A minibinder against the acetylase RimI

The starting design was a helical minibinder of 94 residues, modelled against ribosomal protein S18 acetylase RimI from Pseudomonadota.

Target sequence: MNTDTIIRPMNADDYDAVFTLLRQLPGVALRSADTPDAFRRYLERNPGLSLVALRNGRLAGCLMAGHDGRRGYLQHLAVDPAQQRAGLGSALVAQCVASLQALDIVKCHVDVFKENAAGAAFWNRHGWMQRHDIDRYSFISNDDRNA

Starting binder sequence: GFDRAVAIAQEQARVVAQSKSEVARQGARNILGRLKDIQAEIDALDASGNATDDDLENVRLDLVAEYLLIMVYGKKIKDPEFLRKLAELKRLLQ

The binder's third helix lay along the target helix spanning A86 to Q101. Binder L61, A65, L68, L69 and V72 formed its nonpolar face, flanked by hydrogen bonds from E57, N58 and D62 at one end and loop residue K75 at the other. From the second helix, binder R34 and E41 reached target R125 and R85, respectively. All structures and effects on binding described here were predicted by computer, not measured in a laboratory. Each trial altered the template, the best design up to that point, which initially was this starting sequence.

Trial 1. R60V/L68G was predicted to impair binding severely. Both positions lay in the binder's third helix, where R60 had grazed target T5 and L68 had rested against target A94 and Q95. The variant could not be placed reliably. Glycine removes a packing side chain and, like valine, favors helices poorly, so either replacement could have contributed.

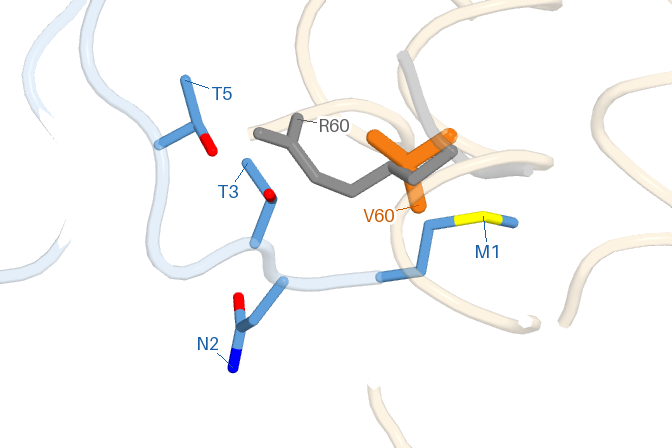
R60V near target T3 and T5, with the old side chain gray, the new one orange and target residues blue. Each close-up shows one of several predicted models, with close polar atoms joined by dashes; some don't hold up in repeat predictions, and the text doesn't count them.

Trial 2. E57T/A65E ranked far lower than the template. Binder E57 had hydrogen-bonded to target T5 and its backbone, while binder A65 sat against target S90 and A91. No dependable binding position emerged. Threonine may have been too short to replace the glutamate, and a large charged group probably fitted badly where alanine had been.

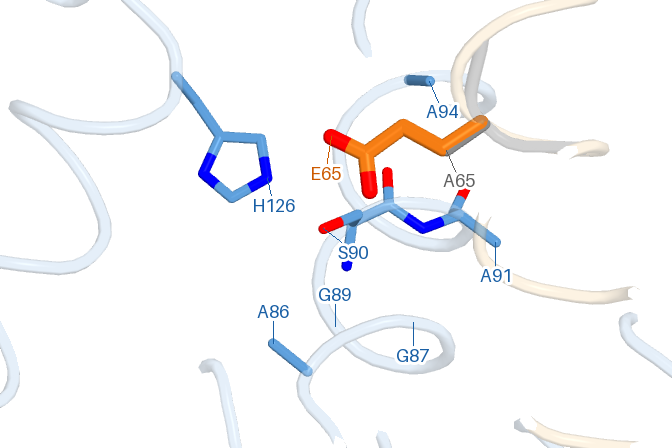
A65E laid onto the earlier design's pose, with target G87, S90, A91 and A94.

Trial 3. M71R/Y73H came out ahead in the prediction and became the template. Near the end of the third helix, arginine brushed target Q101 just as methionine had, and neither tyrosine nor histidine at binder position 73 made lasting contact with the target. The contacts did not explain the gain.

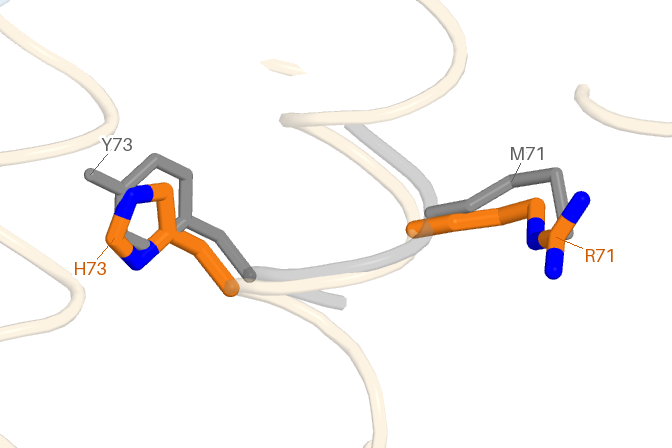
M71R and Y73H, with no target residue close enough to be drawn.

Trial 4. For N58F/R60I/L61Y/A65V, the predicted effect was strongly negative. Binder N58 had hydrogen-bonded to target R55, and binder L61 had nestled among target T5, G87 and L88. Binder R60 and A65 had lain by target T5 and S90, respectively. The variant's placement was uncertain. All the new side chains were hydrophobic and most added bulk, which may have crowded the interface, but no single cause could be identified.

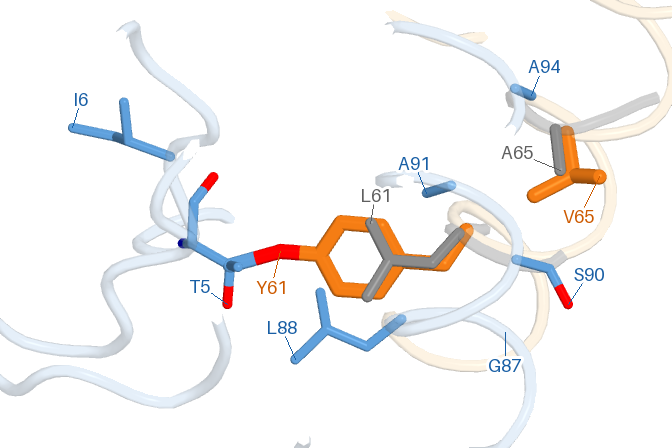
L61Y and A65V with target T5, G87, L88, S90 and A91.

Trial 5. R34K/A65G/L68M/K75N ranked much worse. Binder K34 and N75 lacked the hydrogen bonds their predecessors had made to the backbones of target R125 and Q101. Binder G65 only skimmed target S90, where alanine had sat snugly, whereas M68 preserved leucine's contacts with target A94 and Q95. Lost hydrogen bonds and a more flexible helix were both plausible costs.

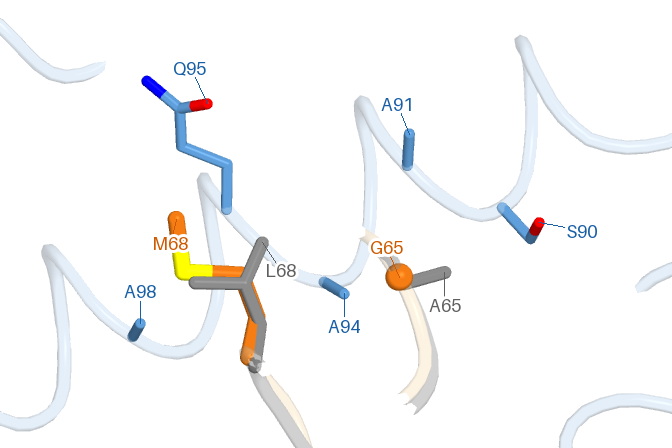
L68M and A65G facing target S90, A91, A94, Q95 and A98.

Trial 6. D62A/L68F was predicted to improve binding, and both replacements were carried forward. Binder F68 covered target A94 and Q95 and extended to A98, an alanine-rich surface suited to a broad nonpolar ring. Alanine at binder position 62 gave up a hydrogen bond to the backbone of target G87, which binder N58 took over in exchange for its bond to target R55. Binder D55 also gained a salt bridge with target R85, and binder V64 met target A91. Neither replacement could be credited alone.

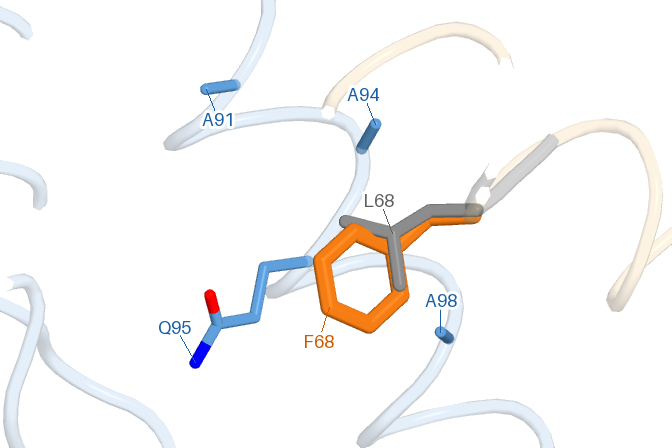
L68F beside target A91, A94, Q95 and A98.

Trial 7. N30S/L61S/F68S/R71K fell far behind in the prediction, with no trustworthy arrangement of the complex. Binder N30 and R71 had made only glancing contact with target G127 and Q101. Binder L61 and F68, however, had covered much of the target helix between G87 and A98, so shrinking both to polar serine was the likelier cause.

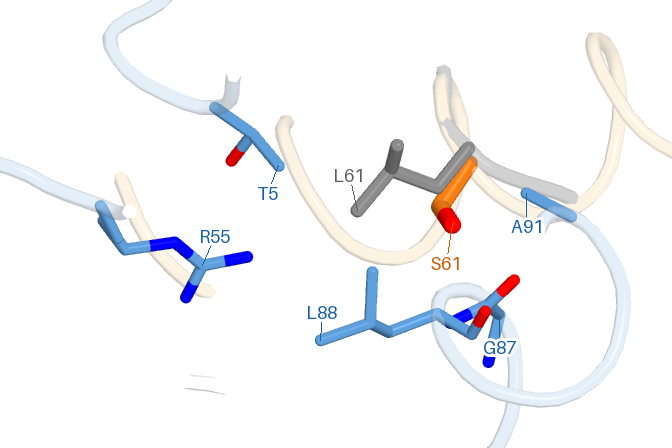
L61S laid onto the earlier design's pose, with target T5, G87, L88 and A91.

Trial 8. R34M/E41D/R60H/L61Y ranked about level with the template and was not adopted. Binder Y61 kept leucine's contacts, reached target I7 and hydrogen-bonded to the backbone of target T5, so the site could accommodate a ring. Binder M34 settled more closely against target R125 and H126 than arginine had. Meanwhile, the shorter binder D41 lost the salt bridge to target R85, and H60 no longer reached target T5. Gains and losses may have cancelled.

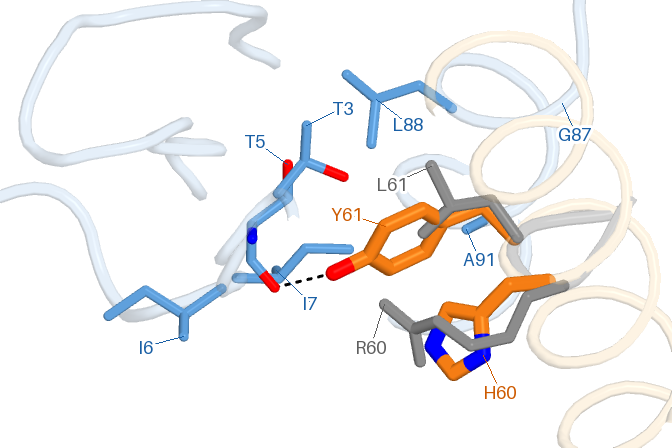
L61Y and R60H near target T5, I7, G87, L88 and A91.

Trial 9. N30S/D37E/E57L/A62L had a large negative predicted effect. Binder L57 lay against target T5 and R55 but could not reproduce glutamate's hydrogen bond to T5, and binder L61 lost touch with that threonine too. Binder E37 kept the salt bridge to target R125, L62 moved against target G87, and S30 lost a faint contact with target G127. The bridge from binder E41 to target R85 also disappeared. Losing the polar anchor at position 57 was a plausible cause.

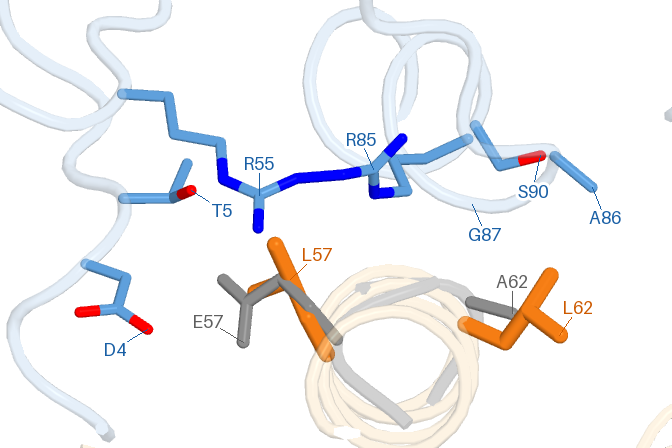
E57L and A62L with target T5, R55, R85 and G87.

Trial 10. With E57Q/L61E, the design ranked far lower. Binder Q57 still hydrogen-bonded to target T5 and added a bond to D4. Binder E61 bonded to target T5 and the backbone of L88, but lost leucine's contact with A91. These extra hydrogen bonds may not have repaid the cost of burying a carboxylate in a largely nonpolar site.

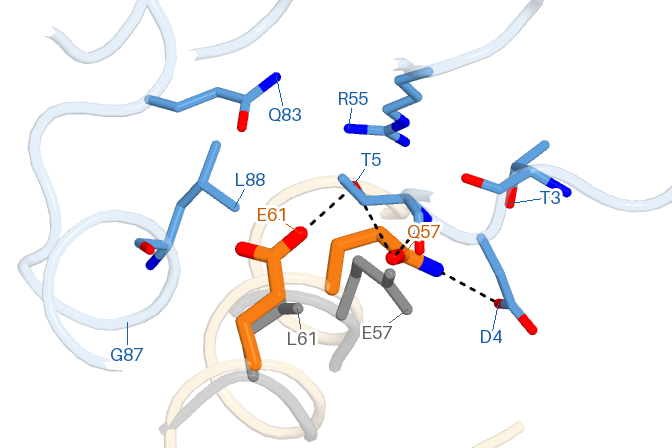
L61E and E57Q among target D4, T5, G87 and L88.

Trial 11. L56F/L61I ranked worse than the template. Binder position 56 stayed clear of the target with either side chain. Binder I61 retained target T5, G87 and L88 but not A91. The binder's salt bridges to target R85 vanished, as did the bond from binder N58 to target G87. Isoleucine branches close to the backbone, which may have shifted how the helix sat.

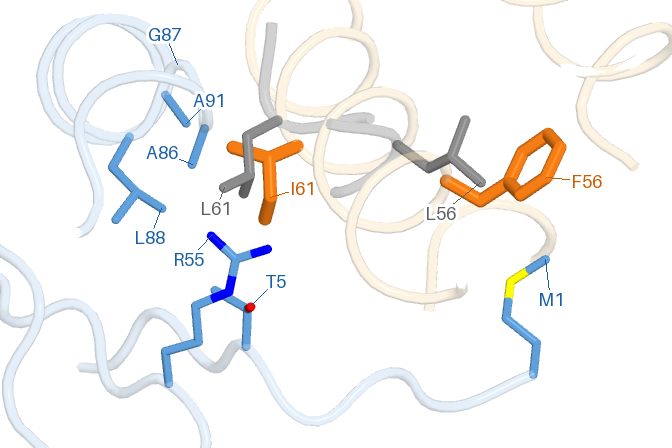
L61I and L56F with target T5, G87, L88 and A91.

Trial 12. R34E/R60P was predicted to weaken binding greatly, and the complex could not be modelled with confidence. Binder R34 had only brushed target R125 and H126, and binder R60 had been similarly loose against target T5. Proline probably disrupted the helix carrying most of the interface, although the charge reversal at position 34 may also have mattered.

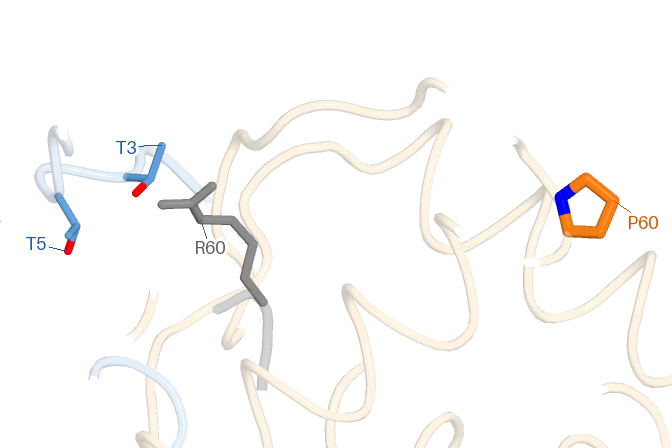
R60P laid onto the earlier design's pose, near target T3 and T5.

Trial 13. R34D/L69I came out well behind in the prediction. Binder D34 made no lasting contact, despite the opposite charge of target R125 nearby, and binder I69 drew back from target A94, which leucine had covered. Binder E41, N58 and L61 also lost contacts with target R85, G87 and A91, respectively. Both replacements shortened the side chain's reach, which may have loosened the fit.

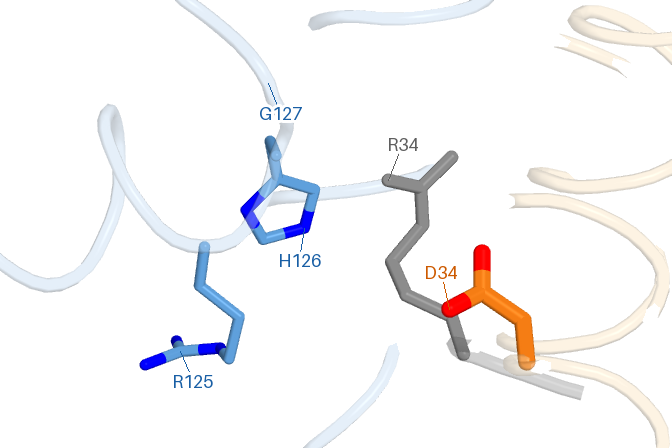
R34D near target R125, H126 and G127.

Trial 14. The ranking dropped sharply with D53G/E57Y. Binder Y57 leaned on target T5 and R55 without glutamate's hydrogen bond to T5, echoing the leucine of trial 9. At binder position 53, a slight contact with target M1 gave way to one with R55. The missing hydrogen bond was again a suspect, though glycine could also have frayed the start of the third helix.

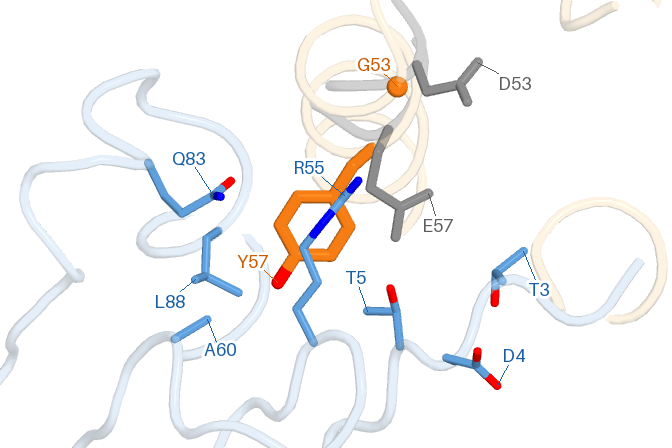
E57Y and D53G near target D4, T5 and R55.

Trial 15. D54G/V72L was predicted to impair binding substantially. Glycine removed the salt bridge from binder D54 to target R55. Binder L72 kept valine's contacts with target V97 and Q101 but lost A98, and binder N58 switched its hydrogen bond from target G87 back to R55. Either the missing charge pair or a poorer fit for the longer leucine could have been responsible.

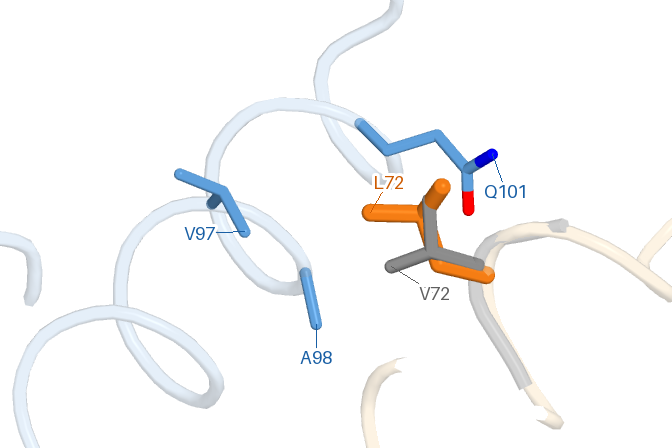
V72L against target V97, A98 and Q101.

Trial 16. R34Q/F68T left predicted binding essentially unchanged, so the template stayed. Binder Q34 turned arginine's loose contact into a hydrogen bond with the backbone of target R125. Binder T68 touched target A94 but no longer Q95 or A98. The new bond may have offset the lost packing, or the ring may have mattered less than its contacts suggested.

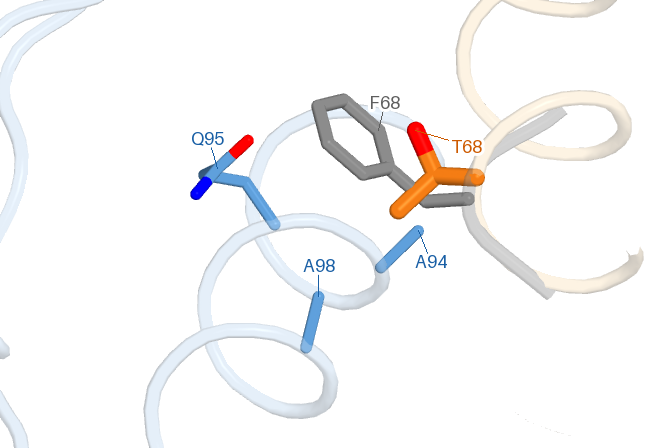
F68T beside target A94, Q95 and A98.

Trial 17. A7K/F68L ranked neither clearly higher nor lower and was set aside. Binder position 7, in the first helix, stayed away from the target before and after. Restoring leucine at binder position 68 kept target A94 and Q95 covered while giving up A98. This suggested that phenylalanine alone did not account for the gain in trial 6.

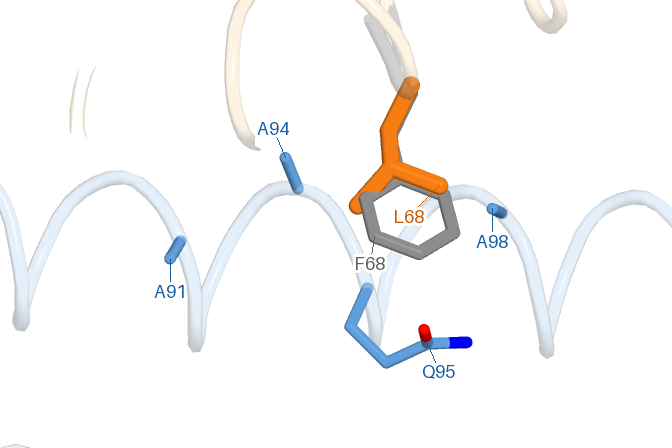
F68L facing target A91, A94, Q95 and A98.

Trial 18. For R34L/D53T/L56F/A62L, the predicted effect was positive, and the variant became the template. Binder L34 rested against target R125, avoiding the pairing of two positive charges. Binder L62 covered target G87, which alanine had scarcely reached, and glycine's lack of a side chain plausibly left room for it. Binder T53 lost a faint contact with target M1, and F56 remained off the interface. A62L and L56F had each appeared in lower-ranked variants, so the credit belonged to the combination.

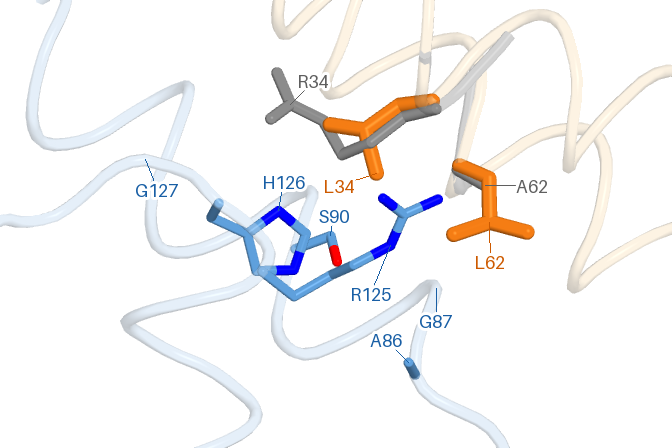
R34L and A62L with target G87, S90, R125 and H126.

The design from trial 18 was the best overall, ranking far above the start with a confidently predicted interface. Relative to the start, it carried R34L/D53T/L56F/D62L/L68F/M71R/Y73H.

Final binder sequence: GFDRAVAIAQEQARVVAQSKSEVARQGARNILGLLKDIQAEIDALDASGNATTDDFENVRLLLVAEYFLIRVHGKKIKDPEFLRKLAELKRLLQ

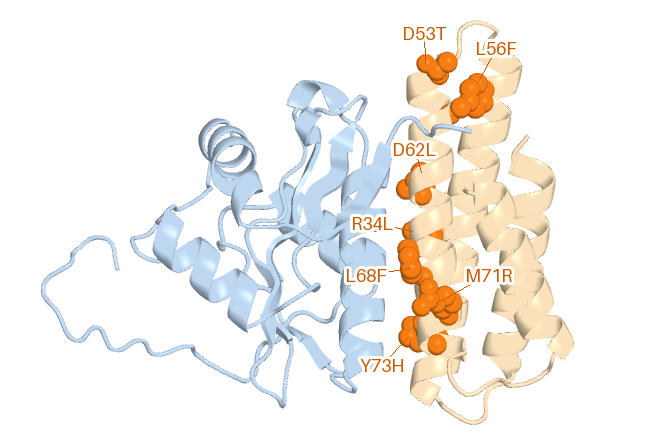
The whole final complex, with the target pale blue, the binder pale orange and side chains that differ from the start as orange spheres.

The predictions favored an intact helix laying a nonpolar face along target G87 to Q101. Binder position 61 suited leucine, with tyrosine tolerated in one combination, while serine, glutamate and isoleucine appeared only in lower-ranked variants. The best designs kept a small alanine at 65 against target S90, leucine at 69 against A94, and valine at 72 against V97, A98 and Q101. Binder position 68 accepted phenylalanine, leucine or even threonine. Leucine at binder positions 34 and 62 formed part of the best combination, covering target R125 and G87.

Around that face, the predictions favored polar anchors: binder E57 hydrogen-bonded to target T5, D54 paired with target R55, D37 paired with target R125, and N58 and K75 bonded to the backbones of target G87 and Q101. Every variant replacing E57 ranked far lower, although each carried other changes. The changes to avoid, with that same caveat, were glycine or proline in the third helix, charge at binder positions 61 and 65, and acidic residues at binder position 34.